# A minibinder against an Actinomycetes enoyl-CoA hydratase/carnithine racemase

The binder covers a largely helical surface of an Actinomycetes enoyl-CoA hydratase/carnithine racemase, where acidic residues lead into a run of valine, alanine and leucine, with strands and loops alongside. Every structure and binding outcome here comes from computation, not measurement.

Target sequence: MQGHAIGAGFQLALNCDMRVLADDARFSMAEVTLGLVPDLGGTKRLTELVGPSRALEICVTGRRMAADEADRIGLATAVVPRAELDGAVADLAAAVLAADGGAVAEIKALLVGAPQRSYAEQDRAEREAQTRRLSDLLGSGE

Starting binder: SFSRLEKVVDKMNDEDVKKLEQFALIFGELLYYLLAQGNEKEAEELEKILEKYLKKVEKVREKEAN

Folding the sequences together gives this model.
Amino acid sequence: MQGHAIGAGFQLALNCDMRVLADDARFSMAEVTLGLVPDLGGTKRLTELVGPSRALEICVTGRRMAADEADRIGLATAVVPRAELDGAVADLAAAVLAADGGAVAEIKALLVGAPQRSYAEQDRAEREAQTRRLSDLLGSGE
Amino acid sequence: SFSRLEKVVDKMNDEDVKKLEQFALIFGELLYYLLAQGNEKEAEELEKILEKYLKKVEKVREKEAN
């Protein structure tokens, strides 16, 4: 896997829930330079995050992108100095682990599903998720 | 170094593993990022931590399959 997949690492990162970047990170969707397309799910995720106009420019140029641009266009959860990367990732992981597991799972499901739902559907999904959370929390004392 | 992240992984119990697995992708992204930067020592360190995490995931999945 190491060093063999120009663009593949970017596509895999785009499919993550969150992206913590070092401030000296560089990214490219470089499959076009080989006459190929990004085929690991990156085109949909990139379009969702930055819109079709920016996604097209990124994919057809294959250009390197710096971390500060990635942050400005919505690809990064956080950008930190490289020396702080360990702490930033560890702190984020610890925060997820400290939260109620049922609540975290419901929150992720609501957010991931939101682009495919109308406002009415999302409101219903929220009410149903909250009902499950309240039922679970009230039942934990039983 | 990634000593803080390693401590988080080392302390994870089965419930922590389930929770972080649902949130799933922090470790994979970081490894590909470090390899793309050509920082082989940090990439090797992170790879060891990822292997520890994945072993814990496998054990949780084996318990739930039975």
């Amino acid at each position: 896997m190491q060093g063999h997949a120009i663009g593949a690492g970017f596509q895999l990162a785009l499919n993550c829930d969150m992206r913590v970047l070092a401030d000296d990170a560089r990214f490219s969707m470089a499959e076009v330079t080989l006459g190929l397309v990004p085929d690991l799910g990156g085109t949909k995720r990139l379009t969702e995050l930055v819109g079709p106009s920016r996604a097209l420019e990124i994919c057809v140029t294959g250009r390197r992108m710096a971390a500060d641009e990635a942050d400005r266009i919505g690809l990064a959860t956080a950008v930190v100095p490289r020396a702080e990367l360990d702490g930033a990732v560890a702190d984020l992981a610890a925060a997820v682990l400290a939260a109620d597991g049922g609540a975290v799972a419901e929150i992720k499901a609501l957010l991931v599903g939101a682009p495919q739902r109308s406002y009415a559907e999302q409101d219903r999904a929220e009410r149903e998720a909250q009902t499950r959370r309240l039922s679970d929390l009230l039942g934990s004392g039983e | 170094s990634f000593s803080r992240l390693e401590k988080v992984v080392d302390k994870m119990n089965d419930e922590d593993v389930k929770k972080l697995e649902q949130f799933a992708l922090i470790f994979g992204e970081l490894l590909y990022y470090l390899l793309a930067q050509g920082n082989e020592k940090e990439a090797e360190e992170l790879e060891k931590i990822l292997e520890k995490y994945l072993k814990k995931v496998e054990k949780v999945r084996e318990k739930e399959a039975n």

Initially, the binder's first helix sits against target Asp86 to Asp91, its second against target Val96 to Lys108, and its third and fourth reach target Arg82. All mutations are in the binder, and each mutant is compared with the baseline, the best design so far.

## The central loop and its flanking helices

Gln22 to Leu, ending helix 2, and Ala24 to Asn, in the following loop, are together predicted to bind more tightly. Leu22 keeps the backbone hydrogen bond to target Lys108 and adds nonpolar packing on target Ala105. Where alanine only grazed the surface, Asn24 forms hydrogen bonds with target Asn15 and Asp17 and rests on Cys16. Either mutation could explain the gain, and both carry forward.

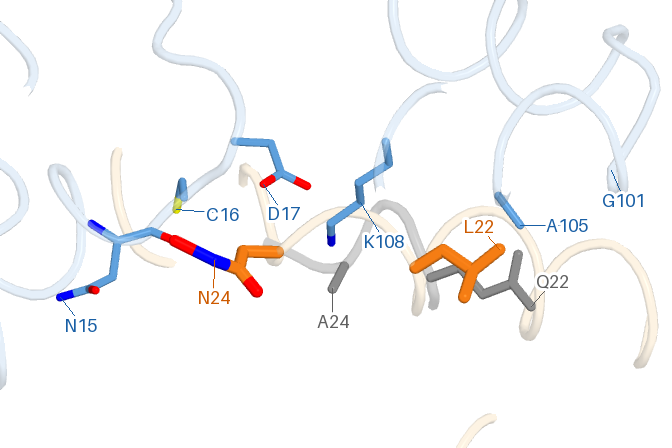
Gln22 to Leu and Ala24 to Asn near target Asn15, Asp17, Ala105 and Lys108, with old side chains gray, new ones orange and target residues blue. Each close-up shows one of several predicted models, with close polar atoms joined by dashes; a bond that most other predictions lack is treated as absent in the text.

A mutant combining Ile in helix 1 with changes to helix 3 (Leu5 to Ile, Glu29 to Gln, Tyr32 to Phe and Tyr33 to Thr) is predicted to bind much more tightly. The binder shifts, and Gln29 hydrogen-bonds to the backbone of target Val20. Phe32 trades target Gly9 and Leu12 for Ala5, Ala13, Leu21 and Phe27, a nonpolar patch that plausibly suits a ring without a hydroxyl. Ile5 stays on target Val89, while Thr33 gives up the tyrosine's packing. The whole set enters the baseline.

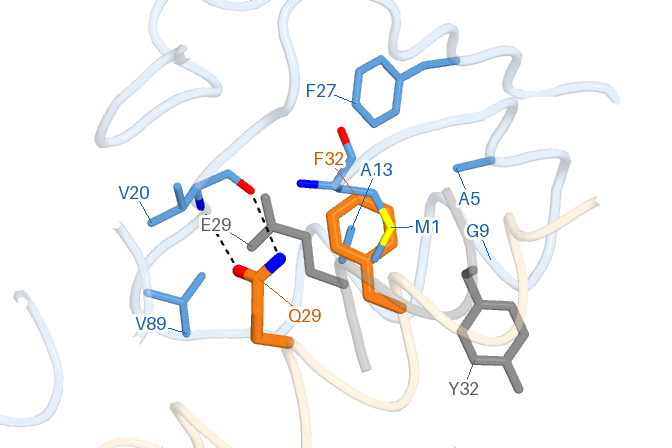
Tyr32 to Phe and Glu29 to Gln, with target Ala5, Ala13, Val20 and Phe27.

With Lys19 to Asn and Gln37 to Glu, predicted binding weakens. Lys19 hydrogen-bonds to the backbone of target Leu97 and Ala99, whereas asparagine, probably too short, keeps only the contact with target Gly101. Binder Leu22 also loses packing, and position 37 is marginal before and after.

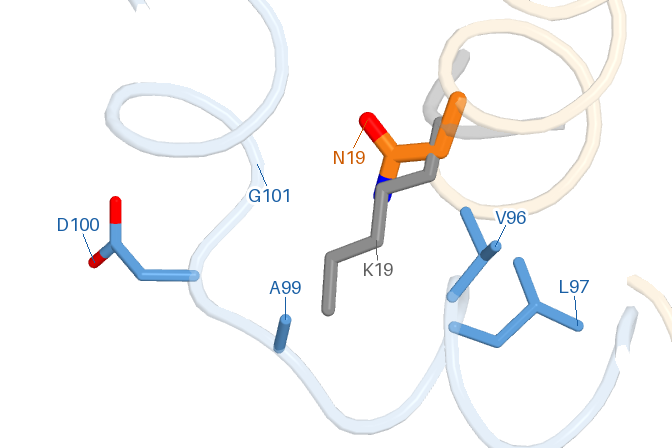
Lys19 to Asn beside target Leu97, Ala99 and Gly101.

Ser1 to Arg, Leu25 to Val, Leu35 to Ala and Ala36 to Arg give a mutant predicted to bind much more weakly. Replacing a small residue on target Gly3, Arg36 gains a salt bridge to target Asp24 but approaches target Arg82, which may repel it. Binder Leu20 also loses its hold on target Val96 and Leu97.

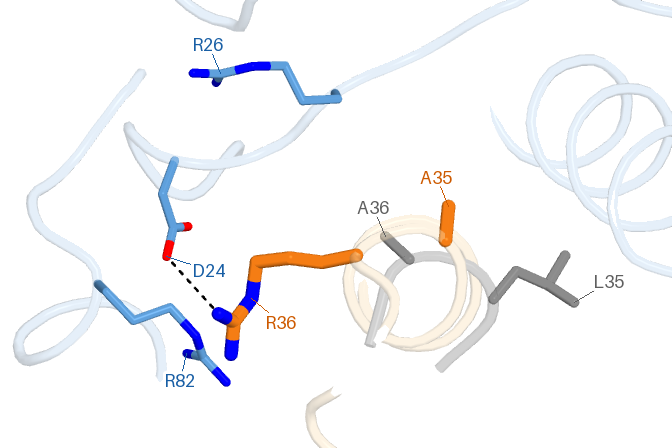
Ala36 to Arg and Leu35 to Ala near target Asp24, Arg26 and Arg82, with the old binder laid onto the new pose.

Gly28 to Glu, in helix 3, is predicted to bind more tightly and is carried forward. The glycine only brushes target Cys16 and the glutamate has no lasting partner, so direct contacts do not explain the gain. It may come from the binder resettling, which pairs the Asn24 backbone with that of target Asp17 and brings Ile5 onto target Ala90 and Lys19 onto target Val96.

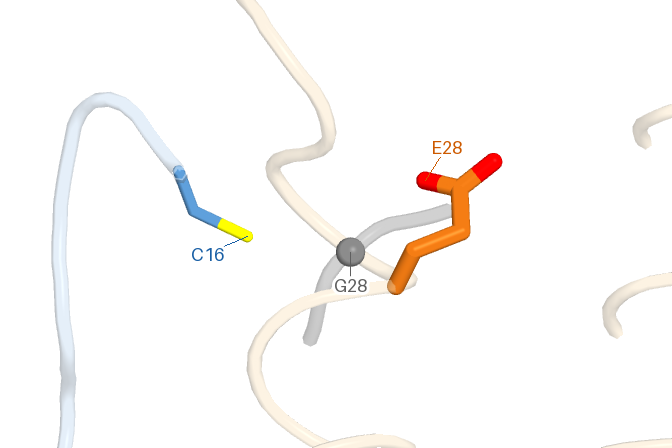
Gly28 to Glu, with target Cys16.

## The acidic patch and the target's exposed backbone

Arg4 to Gln, in helix 1, leaves predicted binding about the same, and the baseline keeps arginine. The salt bridge to target Asp91 and packing on Ala90 disappear, while the backbone hydrogen bond to target Asp86 survives. The salt bridge therefore seems to contribute little.

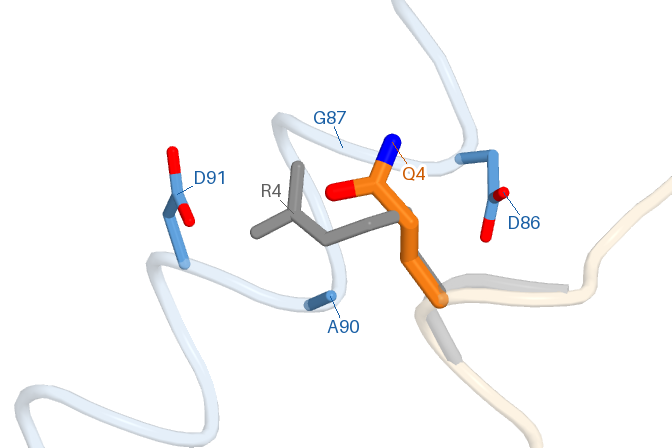
Arg4 to Gln beside target Asp86, Gly87, Ala90 and Asp91.

The Gln29 to Ile mutant is predicted to bind much more weakly. Glutamine lies against target Cys16 and Arg19 and hydrogen-bonds to the Val20 backbone. Isoleucine holds none of these, and the binder moves. This isolated change suggests that the site needs the amide's reach and polarity, which a branched hydrocarbon lacks.

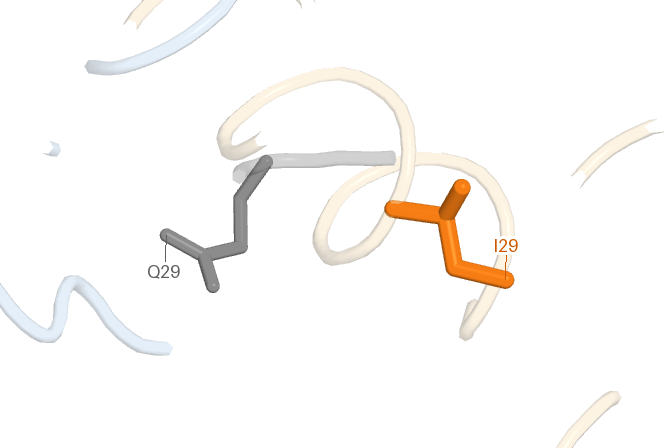
Gln29 to Ile, with the old binder laid onto the new pose and no target residue close enough to draw.

Pairing Asn24 to Thr with Leu25 to Ile greatly weakens predicted binding. Thr24 loses the hydrogen bonds to target Asn15 and Asp17, Ile25 leaves target Cys16, and binder Gln29 loses its bond to target Val20. Adjacent beta-branched residues may distort the loop.

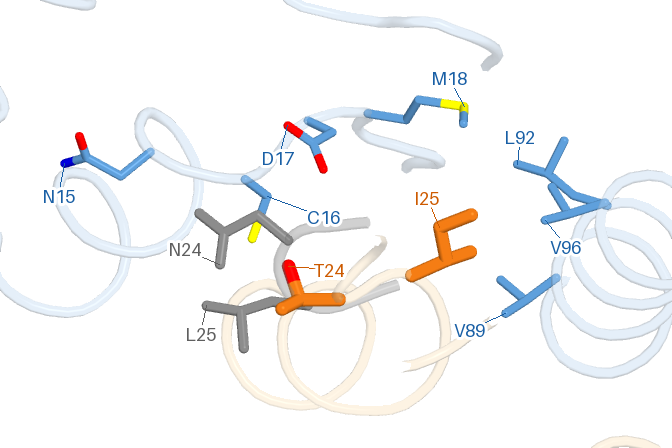
Asn24 to Thr and Leu25 to Ile near target Asn15, Cys16 and Asp17.

Ile5 to Leu, Asn24 to Ser, Leu25 to Gly and Leu30 to Ile together leave predicted binding essentially unchanged and are not kept. Ser24 loses the side-chain bond to target Asn15 but preserves the backbone bonds to Asp17, which may matter more. Leu5 sheds the isoleucine's packing, and residue 30 moves from target Leu85 to Val89.

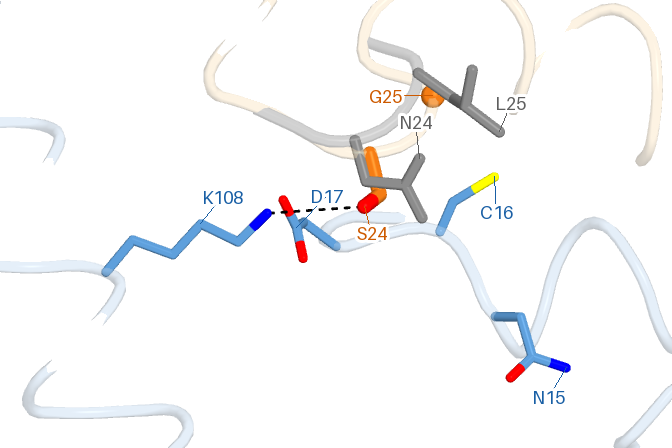
Asn24 to Ser and Leu25 to Gly, with target Asn15, Cys16, Asp17 and Lys108.

Combining Lys19 to Val, Leu25 to Val, Gln29 to Met and Ala36 to Val yields a design predicted to bind far more weakly. Val19 and Met29 cannot donate side-chain hydrogen bonds to the target backbone as their predecessors do, and Val25 and Val36 lose contact. In the shifted complex, binder Asn24 also loses its backbone bonds to target Asp17. No single mutation can take the blame.

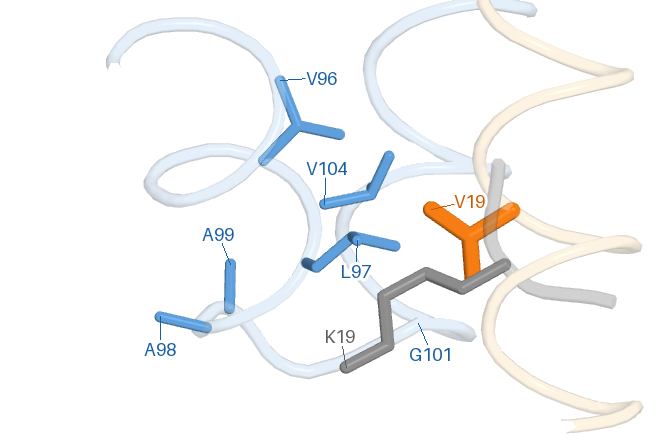
Lys19 to Val beside target Val96, Leu97, Ala99 and Gly101.

## The helical face around target Val89

Ile5 to Leu, Asn24 to Ser, Gln37 to Ser and Asn39 to Ser are jointly predicted to bind more weakly. This time the binder shifts and Ser24 only skims target Asp17, so serine appears an unreliable support for the loop. Ser37 loses the glutamine's hydrogen bond to target Arg82, and binder Phe27 lifts off target Val89 and Ala93.

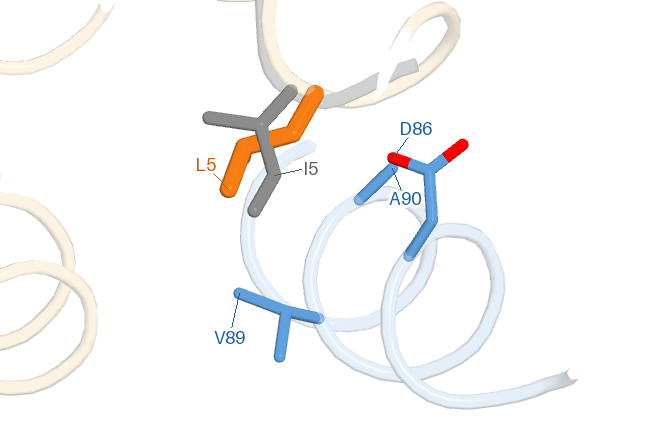
Ile5 to Leu, with target Asp86, Val89 and Ala90.

For Ile5 to Tyr, Leu22 to Glu, Phe32 to Tyr and Thr33 to Phe, the prediction is much weaker binding. Tyr5 extends to target Ala93 and Phe33 finds target His4, Ala5 and Gly9. However, Glu22 gives up leucine's packing and the bond to target Lys108, Tyr32 keeps only target Leu12, and the loop's backbone bonds to target Asp17 break. These losses apparently outweigh the new aromatic contacts.

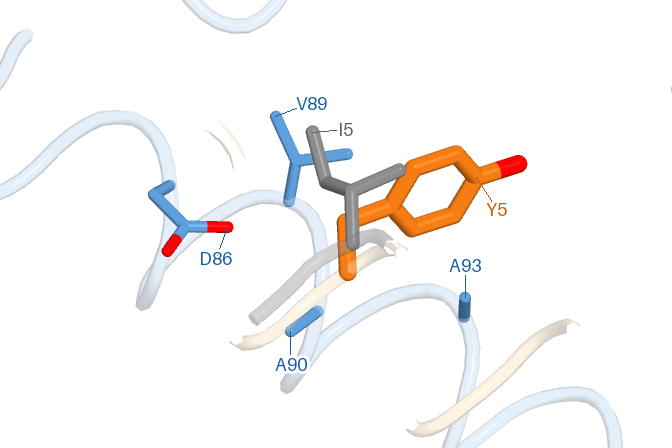
Ile5 to Tyr beside target Asp86, Val89, Ala90 and Ala93.

The mutant with Ser1 to Val, Phe2 to Lys, Ile26 to Tyr and Leu30 to Ile is predicted to bind much more weakly. Tyr26 settles on target Ala93, but Lys2 leaves target Asp86 and Ile30 leaves target Leu85 as the binder repositions. The added bulk at position 26 or the missing ring at position 2 could be responsible.

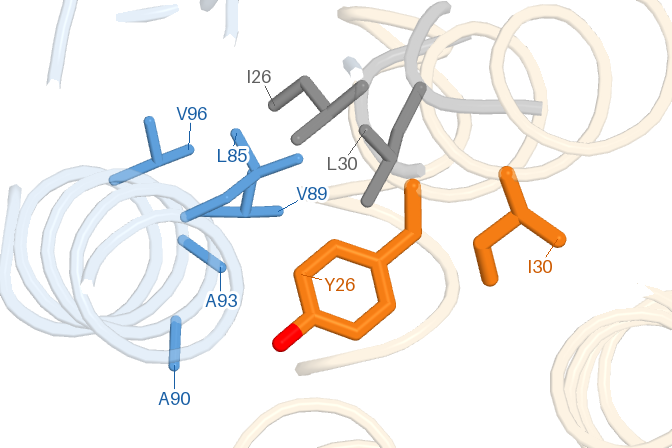
Ile26 to Tyr and Leu30 to Ile near target Leu85, Val89 and Ala93.

## The region around target Leu97 and the interface edges

Predicted binding weakens sharply in none of the following by itself, as far as can be told, because they come as a set.

Ser1 to Lys, Arg4 to Leu, Lys19 to Trp and Ile26 to Met together weaken predicted binding sharply. Trp19 lies on target Gly101 and Gly102 without lysine's hydrogen bonds, Leu4 loses the salt bridge to target Asp91, and Met26 gains target Leu92. Since that salt bridge seems dispensable, position 19 is a plausible culprit, though it is not isolated.

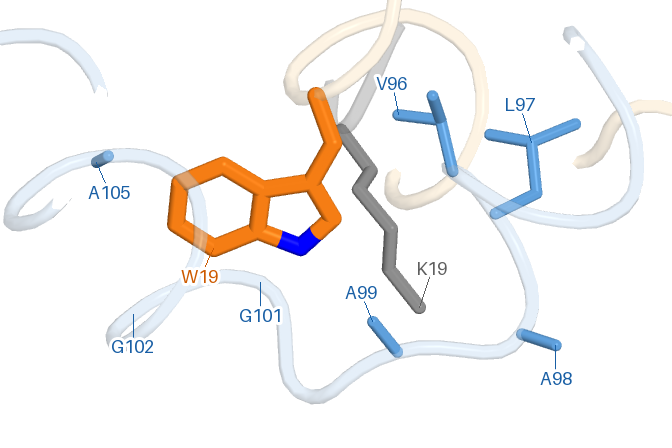
Lys19 to Trp, with target Leu97, Ala99, Gly101 and Gly102.

With Ser1 to His, Ile5 to Leu, Asn24 to Gln and Phe27 to Ala, the design is predicted to bind far more weakly. Gln24 detaches from target Asn15 and Asp17, and Ala27 cannot cover target Val89 and Ala93 as the ring does. Leu5 stays on target Val89, but hydrogen bonds to target Val20 and Lys108 are lost elsewhere.

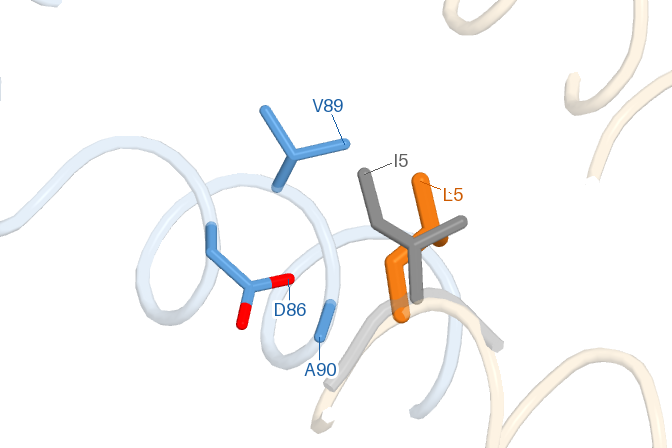
Ile5 to Leu near target Asp86, Val89 and Ala90.

Phe23 to Met, Leu25 to Gly, Gln37 to Ser and Leu46 to Ile produce a mutant predicted to bind more tightly, which becomes the baseline. Met23 retains target Met18 and Val96, Ser37 exchanges the bond to target Arg82 for contact with Asp24, and Ile46 stays off the interface. Gly25 loses packing but may relax the loop, as binder Ile26 gains target Ala93 and Thr33 gains target Leu21. Their contributions cannot be separated.

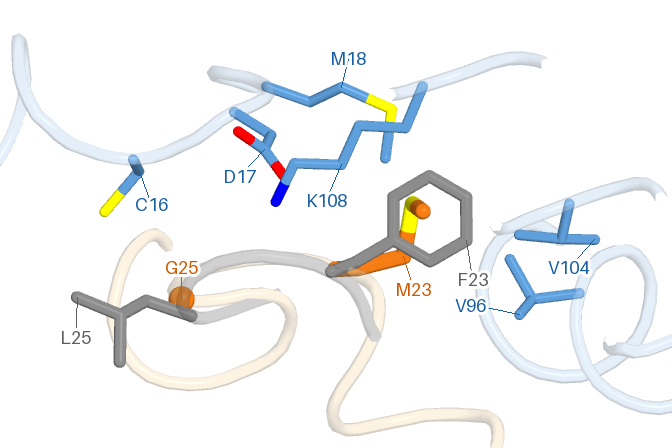
Phe23 to Met and Leu25 to Gly beside target Cys16, Met18, Val96 and Val104.

Asp16 to Tyr, in helix 2, is predicted to bind more weakly. Both side chains rest on target Leu97 and no contact is lost, so the contacts leave this result unexplained.

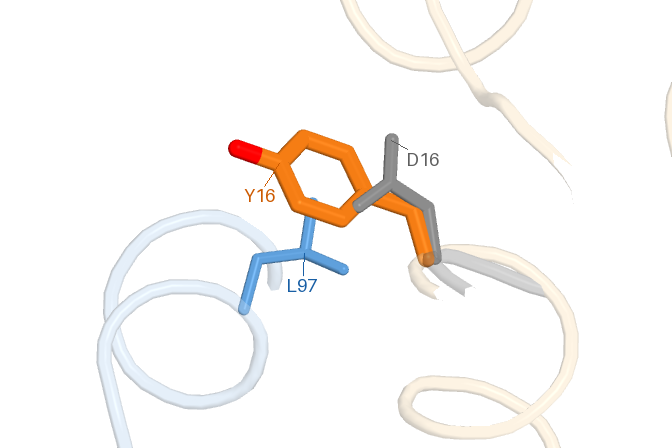
Asp16 to Tyr, with target Leu97.

Leu30 to Tyr with Gly38 to Thr makes predicted binding much weaker. Tyr30 keeps target Leu85 and adds Val89, but binder Ile26 loses target Ala93 and Ser37 loses target Ala25. The larger ring may disturb helix 3, or threonine may strain the loop after it.

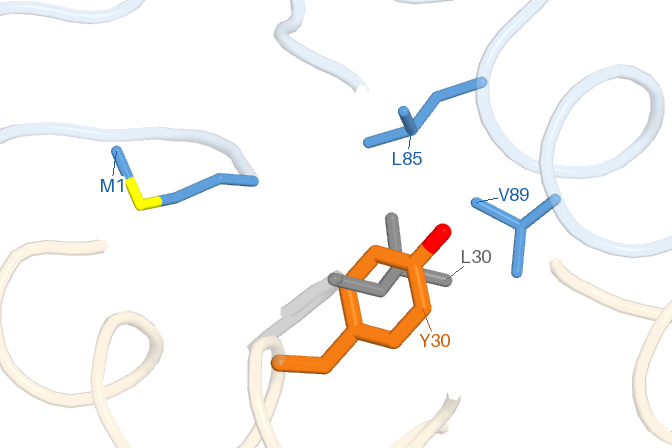
Leu30 to Tyr near target Met1, Leu85 and Val89.

## The whole interface

The best design is the baseline established by Phe23 to Met and its companion mutations, and it is predicted to bind much more tightly than the starting binder, with a confidently modelled interface.

Final binder: SFSRIEKVVDKMNDEDVKKLELMNGIFEQLLFTLLASGNEKEAEEIEKILEKYLKKVEKVREKEAN

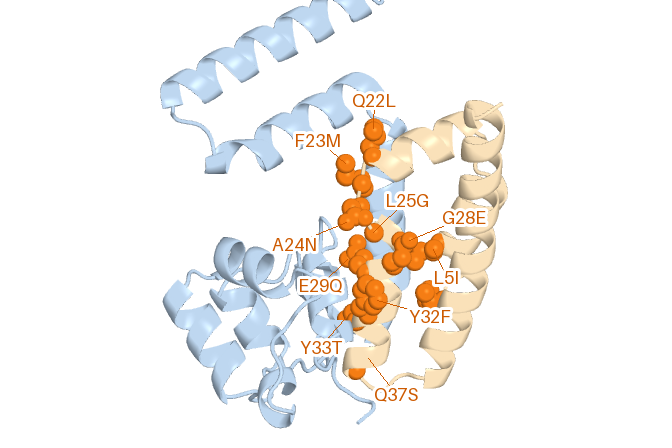
The final complex, with the target pale blue, the binder pale orange and side chains that differ from the start as orange spheres.

The predictions favor a binder that hydrogen-bonds to this target's exposed backbone. The clearest case is binder Gln29 at target Val20. Combined mutants also support a long donor, Lys19, at target Leu97 and Ala99, and a compact polar residue, Asn24, in a loop that pairs with target Asp17.

Around these bonds, they favor nonpolar packing: binder Ile5 and Phe27 on target Val89, Leu20 and Met23 on target Val96, Leu22 on target Ala105, Leu30 on target Leu85, and Phe32 on target Leu12 and Ala13. The backbone of helix 1 holds target Asp86, and a small residue at binder position 36 fits against target His4 and Phe27. The Arg4 salt bridge appears optional.

The predictions argue against nonpolar replacements for binder Gln29 and against tyrosine at position 16. Less certainly, because the mutations come in groups, they disfavor replacing Lys19, beta-branching at both 24 and 25, tyrosine at 26 or 30, and positive charge beside target Arg82.